The surface that the binder covers on this bacterial Fido domain-containing protein is mostly helical, with a stretch of loop alongside, and it mixes hydrophobic side chains with charged ones.

Target sequence: MTDEFIRRVHQDMFGGIWDWAGKYRTGSTNIGIDWHQIPEQIAQIVGDFEFWNSPQSKMDAVEIAARLQNRLTRVHPFKNGNGRHARLITDIFFHSQGHKLPQWPQLQMLPRGDIIRNQYVLAMRKADMEDYRDLIKFIEQWL

Starting minibinder, 63 residues: MSAAGLSASDKLFLAAFKVLLLRAKRDNPDLYKEYKKQAKKIKKSKKDSPEALRKLFRKFFSQ

Folding the sequences together gives this model.
Amino acid sequence: MTDEFIRRVHQDMFGGIWDWAGKYRTGSTNIGIDWHQIPEQIAQIVGDFEFWNSPQSKMDAVEIAARLQNRLTRVHPFKNGNGRHARLITDIFFHSQGHKLPQWPQLQMLPRGDIIRNQYVLAMRKADMEDYRDLIKFIEQWL
Amino acid sequence: MSAAGLSASDKLFLAAFKVLLLRAKRDNPDLYKEYKKQAKKIKKSKKDSPEALRKLFRKFFSQ
């Protein structure tokens, strides 16, 4: 897990449709942090992930995935595609652990007011407040 | 080439591409079959490279 890896995954996902794919944003968005802080905050996520995934943490894979997915979404490092990107990073982590992959619903295609979309959004809001329990349950629902 | 001679960074990028392929196969199996046909032609040509296969993937699945 590195800064370069995070950017290249986004480029591989979206490089066919966006000429800025794989580049962190340099402007404000409706959500996410001040774009000036993105490089340092990504470095913090990488460092935190290395600890979470270490033997010393004893954190289970689903909690690591929930934290990683939420932290990336909270930073919102790209102009677009951040949700799909964060979920694919989670998939790559699970695959690297020999873990079963979630059968994610296509959240980007679900209408506003859909029950599944609302569950995910509410779980993410709680995770923003460091309560990962609902996001963990959401991931487990789709395993 | 197997993963045995690759750096940790290269192994991670190969794993990422495998996951992209797994998701593409699940989500769009007919398009994945067509991708595989064209990927096979690239692998048999003198133009086989990791970037060629990634570029082909983006053409098929970035829409």
């Amino acid at each position: 897990m590195t800064d370069e890896f995070i950017r290249r995954v986004h480029q591989d996902m979206f490089g066919g449709i966006w000429d800025w794919a794989g580049k962190y944003r340099t402007g404000s968005t409706n959500i996410g942090i001040d774009w000036h802080q993105i490089p340092e905050q990504i470095a913090q996520i990488v460092g935190d992930f290395e600890f979470w995934n270490s033997p010393q943490s004893k954190m289970d894979a689903v909690e690591i995935a929930a934290r990683l997915q939420n932290r990336l979404t909270r930073v919102h490092p790209f102009k677009n595609g951040n949700g799909r990107h964060a979920r694919l990073i989670t998939d790559i982590f699970f695959h690297s652990q020999g873990h079963k992959l979630p059968q994610w619903p296509q959240l980007q295609m679900l209408p506003r007011g859909d029950i599944i979309r609302n569950q995910y959004v509410l779980a993410m809001r709680k995770a923003d407040m460091e309560d990962y329990r609902d996001l963990i349950k959401f991931i487990e629902q789709w395993l | 080439m197997s993963a045995a001679g690759l750096s940790a960074s290269d192994k991670l990028f190969l794993a990422a591409f495998k996951v992209l392929l797994l998701r593409a196969k699940r989500d769009n199996p007919d398009l994945y079959k067509e991708y595989k046909k064209q990927a096979k032609k690239i692998k048999k040509s003198k133009k086989d490279s990791p970037e060629a296969l990634r570029k082909l993937f983006r053409k098929f699945f970035s829409q």

All structures and outcomes here were computed by a model, not measured, and real binding may differ. Residues belong to the binder unless marked as the target's. Each variant was made from the best design so far and compared with it.

## Variant 1

L12M, R23Y and R26I altered the first helix of the starting design, which had no reliable placement on the target and so no dependable contacts. The variant was inferior by the score. It too lacked a clear placement, leaving no contacts to explain the result.

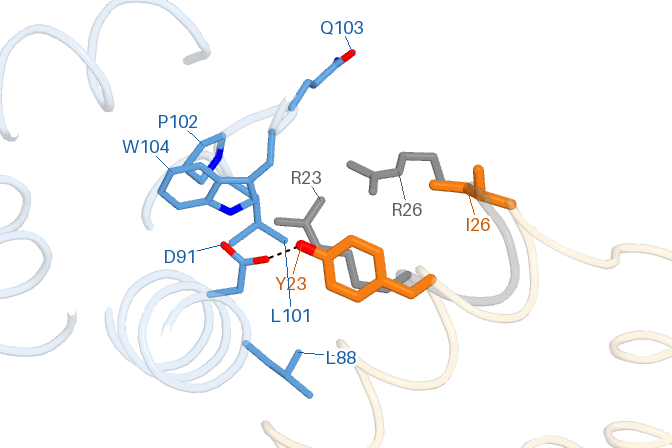
R23Y and R26I, with old side chains in gray, new ones in orange, and target residues including L88, D91 and W104 in blue. Only one of the repeated predictions is pictured each time, with dashes for its possible hydrogen bonds; some don't hold up in repeat predictions, and the text doesn't count them.

## Variant 2

S9E and L12E put two glutamates into the first helix, again at positions without established contacts. This proved inferior to the start by the score, and the binder's position remained uncertain.

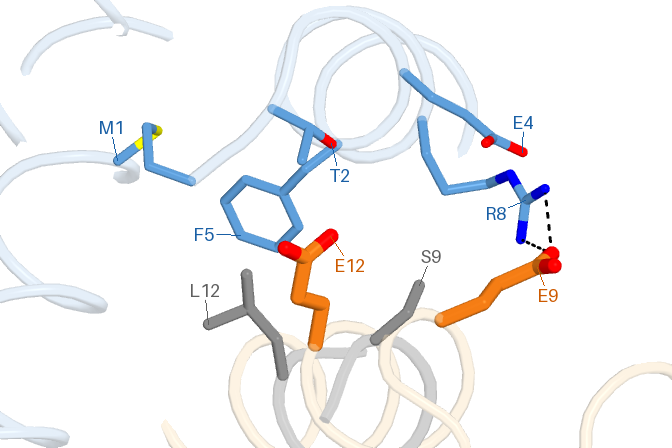
L12E and S9E with target E4, F5 and R8.

## Variant 3

L20W in the first helix came with R54K in the third and Q63I at the chain's end, none at a known contact. By the score, the result was inferior. No definite binding mode emerged, and the starting design stayed.

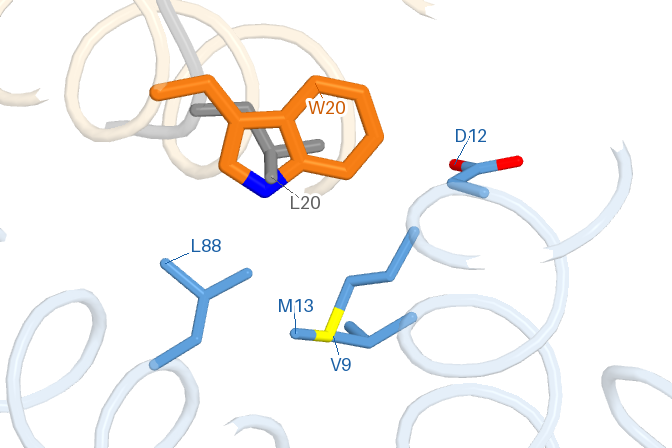
L20W with target D12, M13 and L88.

## Variant 4

L12E, R23W and F61M changed the first and third helices of the still unplaced binder. The variant was superior by the score and became the best design so far.

The binder now had a defined position. W23 lay against target R84, R87, L88 and D91, hydrogen bonding to the last. E12 met target F5, and M61 grazed target I17. Tryptophan offers both a broad packing face and a hydrogen bond donor, making it a plausible anchor, though no mutation was tested alone.

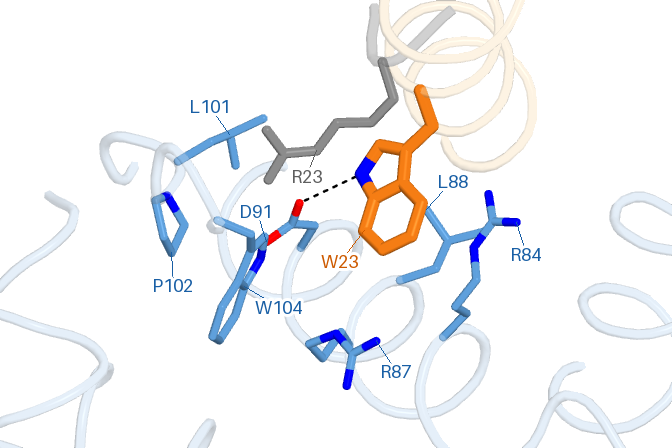
R23W with target R84, R87, L88 and D91.

## Variant 5

Next came A15L, K18E and L22M in the first helix. A15 had just brushed target H95, while the other two had no lasting contacts. Superior by the score, the set was carried forward.

L15 rested on target H95 and S96, E18 hydrogen bonded to that histidine, and M22 lightly touched target H95 and L101. Fuller coverage around the histidine probably helped.

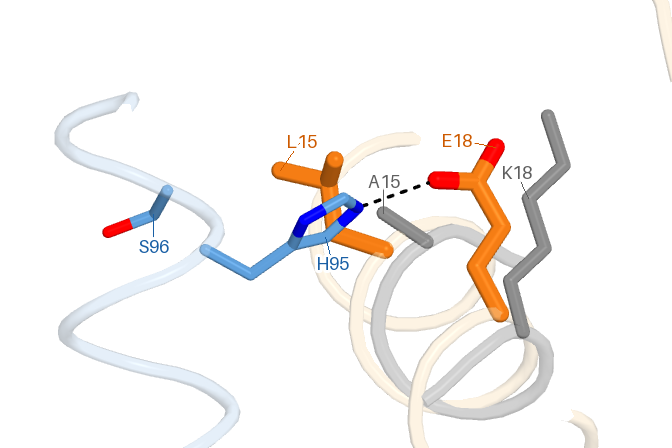
A15L and K18E with target H95 and S96.

## Variant 6

L20G, S49A and R58A trimmed three side chains. L20 had lain against target D12, M13 and L88. In the third helix, R58 had touched target G15 and formed a salt bridge with target D12, while S49 had no regular partner. The variant was superior by the score, and all three mutations were kept.

G20 and A49 made no stable contacts, and A58 only skimmed the target. However, the binder shifted: F57 settled on target D12 and M13, and F13 moved from target R8 to D12. E12 lost a hydrogen bond to the target M1 backbone, and A16 left target F5. Removing bulk may have allowed a better overall fit.

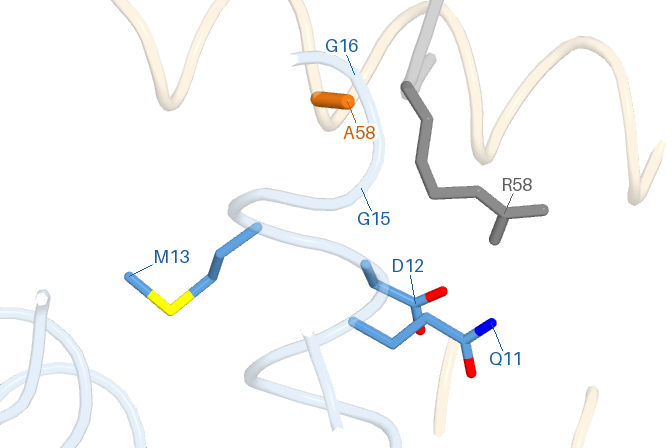
R58A with target D12, M13 and G15.

## Variant 7

E12V replaced the glutamate on target F5, and F57E replaced the ring on target D12 and M13. By the score, this was far inferior. The binder could no longer be placed reliably, perhaps because E57 both removed ring packing and brought a negative charge toward target D12.

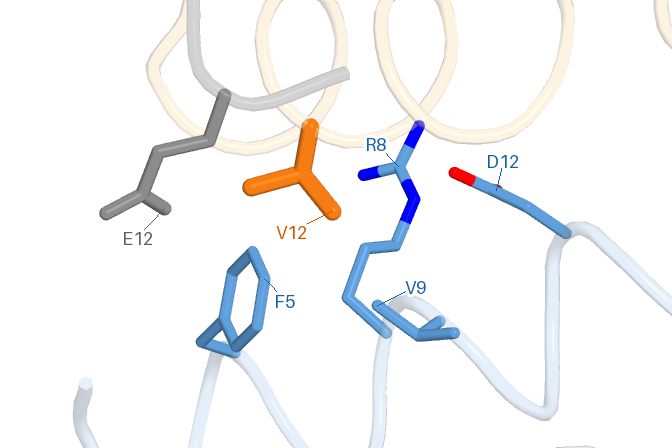
E12V with target F5 and R8.

## Variant 8

E12I, F13N and F57H changed the contact with target F5 and both phenylalanines on target D12. The variant was far inferior by the score and had no clear binding mode. Asparagine and histidine may have been too polar to replace the two rings.

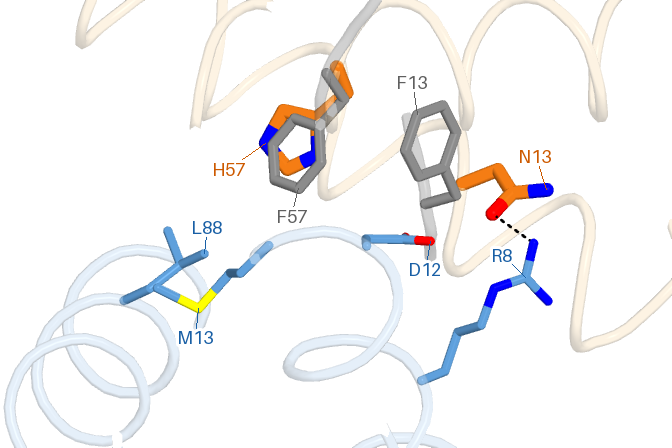
F57H and F13N with target R8, D12 and M13.

## Variant 9

E12D shortened the side chain on target F5, R54D replaced an arginine that paired with target D12 near target R8, and F57N removed the ring on target D12 and M13. The outcome was far inferior by the score, with the placement lost. Turning a salt bridge into a pair of repelling acids is one likely cause.

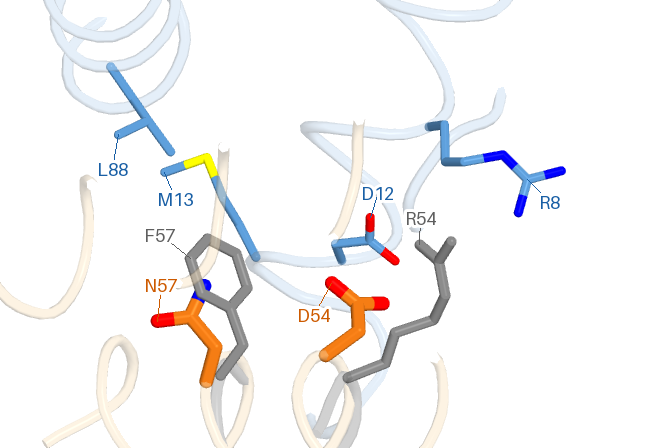
R54D and F57N, overlaid on the earlier design's pose, with target R8, D12 and M13.

## Variant 10

F13K and F57Y altered the rings on target D12, while V19I enlarged a valine nestled among target L88, D91, I92 and H95. Together they were far inferior by the score, and the interface became uncertain. Isoleucine might have crowded a snug site, but either ring change could also account for this.

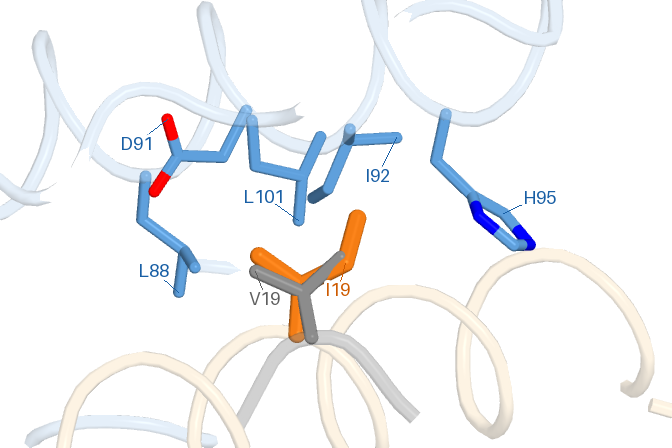
V19I with target L88, D91, I92 and H95.

## Variant 11

This variant combined L15Y, E18S and M61K. L15 had been grazing target I92, H95 and S96, and E18 hydrogen bonding to target H95. M61 had rested on target M13, with a backbone hydrogen bond to target R84. Far inferior by the score, the variant had no dependable placement. Lysine's charge may suit the hydrophobic target M13 poorly, though its effect was not isolated.

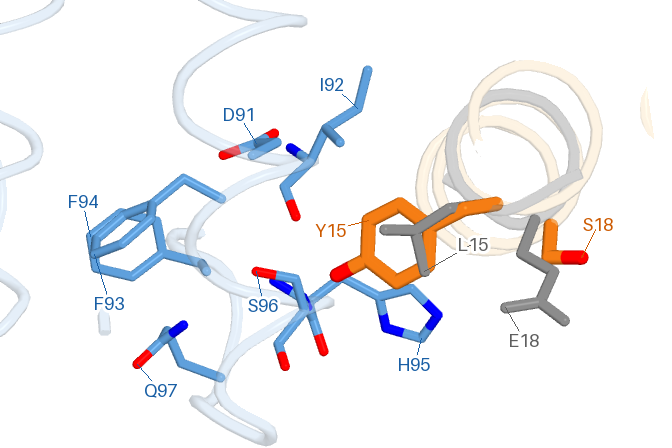
L15Y and E18S, overlaid on the earlier design's pose, with target I92, H95 and S96.

## Variant 12

A4E, S9E and A52K added three charges. Of the old residues, only S9 had engaged the target, hydrogen bonding to its R8. The variant was superior by the score and took over as the best design so far.

E9 lay against target R8 and formed a salt bridge with it, despite the like charge of target E4 nearby. R54 also no longer sat close to target R8. Since the binder's E4 and K52 made no lasting contacts, better charge pairing around that arginine is the likeliest explanation.

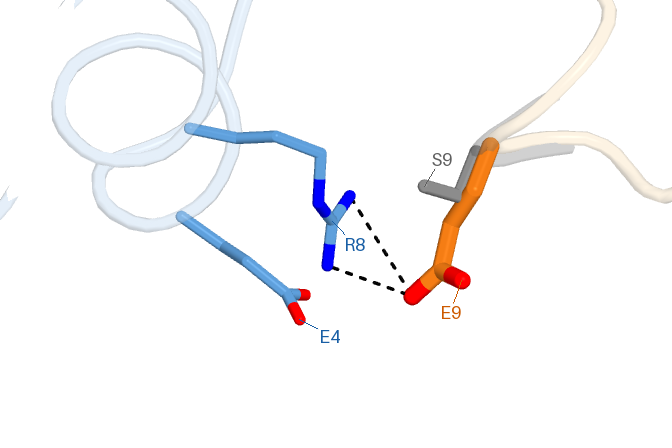
S9E with target E4 and R8.

## Variant 13

L15F enlarged a light contact near target H95, V19G removed the side chain among target L88, D91, I92 and H95, and R54Y replaced the salt bridge partner of target D12. By the score the variant was far inferior, and its position was unresolved. Glycine probably left a hollow and loosened the helix, while tyrosine could not supply arginine's charge.

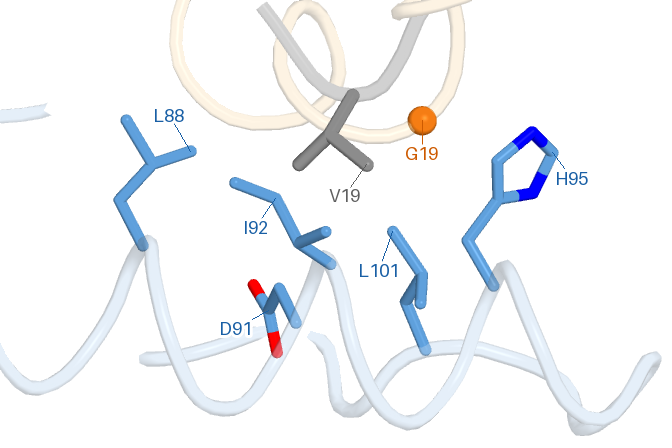
V19G, overlaid on the earlier design's pose, with target L88, I92 and H95.

## Variant 14

M22Q changed a methionine lying on target H95 and L101, and F57Y added a hydroxyl to the ring on target D12 and M13. The pair was far inferior by the score, with no trustworthy placement. Both put polar groups into packed positions. Variant 10 also contained F57Y, which suggests, without proving, that the hydroxyl fits badly.

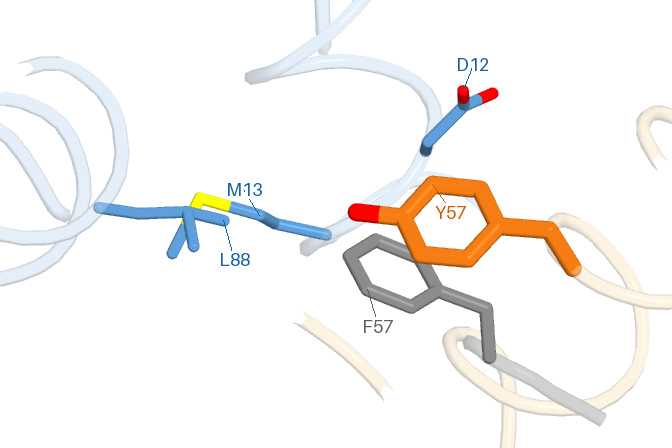
F57Y with target D12, M13 and L88.

## Variant 15

E18L, R54E and M61R replaced the partners of target H95, D12 and M13, respectively. This variant was far inferior by the score and lost its defined interface. As in variants 9 and 11, an acid facing target D12 or a charge against target M13 could have been responsible.

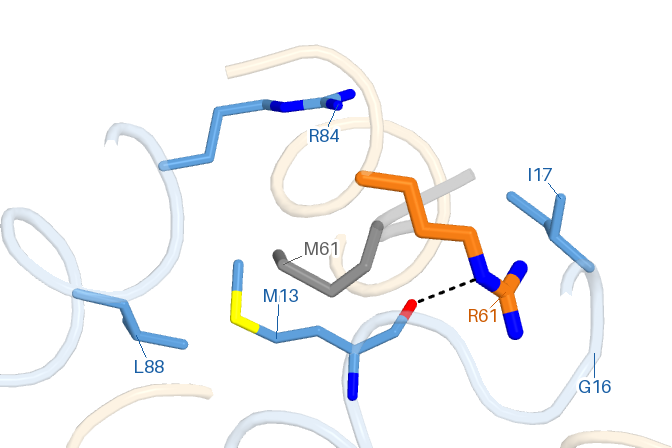
M61R with target M13, I17 and R84.

## Variant 16

F13Y altered a ring on target D12, L15W enlarged the leucine skimming target I92, H95 and S96, and M22S shortened the side chain on target H95 and L101. The result was inferior by the score, although the binder remained docked.

Y13 lay on target F5 and R8, W15 lay on target H95 and S96, and S22 scarcely reached target L101. Some contacts appeared elsewhere, but E9 and D27 lost their packing on target R8 and Q106, and the backbone hydrogen bond between M61 and target R84 disappeared. R54 also returned near target R8. These costs may have outweighed the gains.

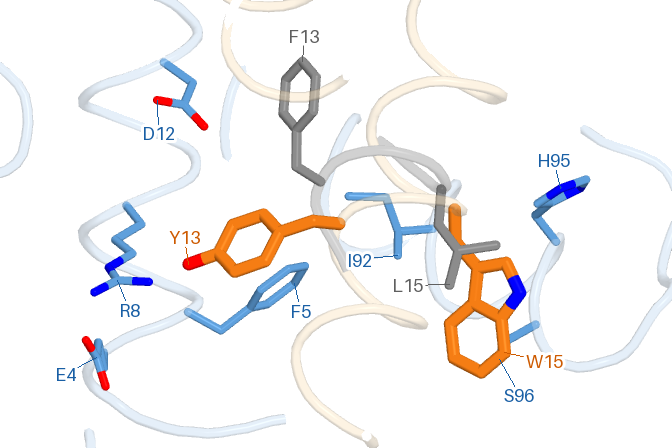
L15W and F13Y with target F5, R8, H95 and S96.

## Variant 17

E18N changed the hydrogen bond partner of target H95. V19K and W23F changed two residues lying on target L88 and D91. By the score, the combination was far inferior, and no clear placement survived. Lysine probably fitted poorly in the valine's largely hydrophobic site, and phenylalanine cannot donate tryptophan's hydrogen bond to target D91.

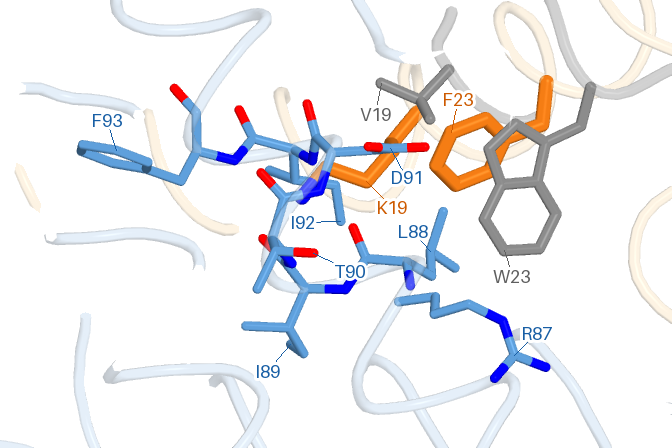
W23F and V19K, overlaid on the earlier design's pose, with target R87, L88, D91 and I92.

## Variant 18

L15I reshaped the leucine in light contact with target I92, H95 and S96, and F60I replaced a third-helix residue with no regular target partner. The variant was superior by the score, and both mutations were kept.

I15 only brushed target I92 and H95, I60 made no lasting contact, and E18 lost its hold on target H95. The contacts do not explain the gain.

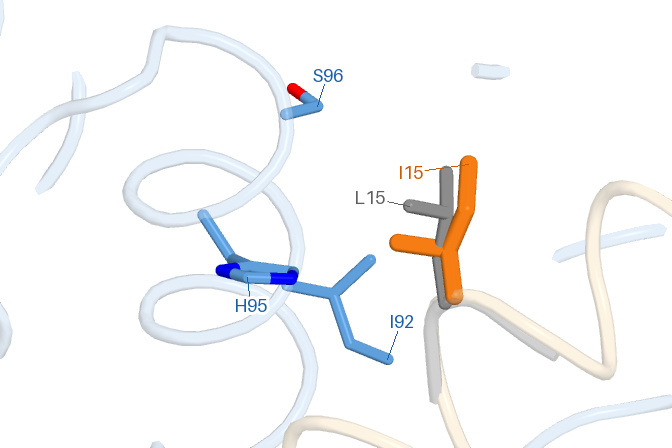
L15I with target I92, H95 and S96.

## The final design

Variant 18 was the best overall, far superior to the start by the score and with a confidently predicted interface. It carried A4E, S9E, L12E, A15I, K18E, L20G, L22M, R23W, S49A, A52K, R58A, F60I and F61M.

Final sequence: MSAEGLSAEDKEFLIAFEVGLMWAKRDNPDLYKEYKKQAKKIKKSKKDAPEKLRKLFAKIMSQ

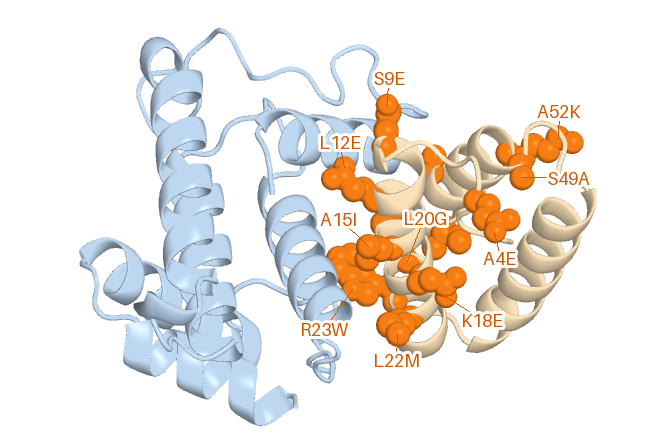
The final complex, with the target in pale blue, the binder in pale orange and side chains that differ from the start as orange spheres.

## What this target wants

Along the first helix, the predictions favor a compact hydrophobic V19 against target L88 and I92, next to a W23 that covers target R87 and L88 and hydrogen bonds to target D91. A16 and M22 add nonpolar contacts with target I92 and L101. R26 and D27 hydrogen bond to the target loop, at its W104 backbone and Q106. Toward the helix's other end, acidic E9 and E12 pair with target R8, and the F13 ring rests on target D12.

From the third helix, the predictions favor positive R54 beside target D12, with hydrophobic F57 and M61 over target M13. Small residues at 20 and 58 accompanied this arrangement.

The predictions disfavored variants with acids at 54, more polar residues at 22 or 57, positive charges at 61, aromatic rings at 15, or replacements for E12, F13, V19 or W23. Because mutations always came in groups, each single-position preference remains an inference.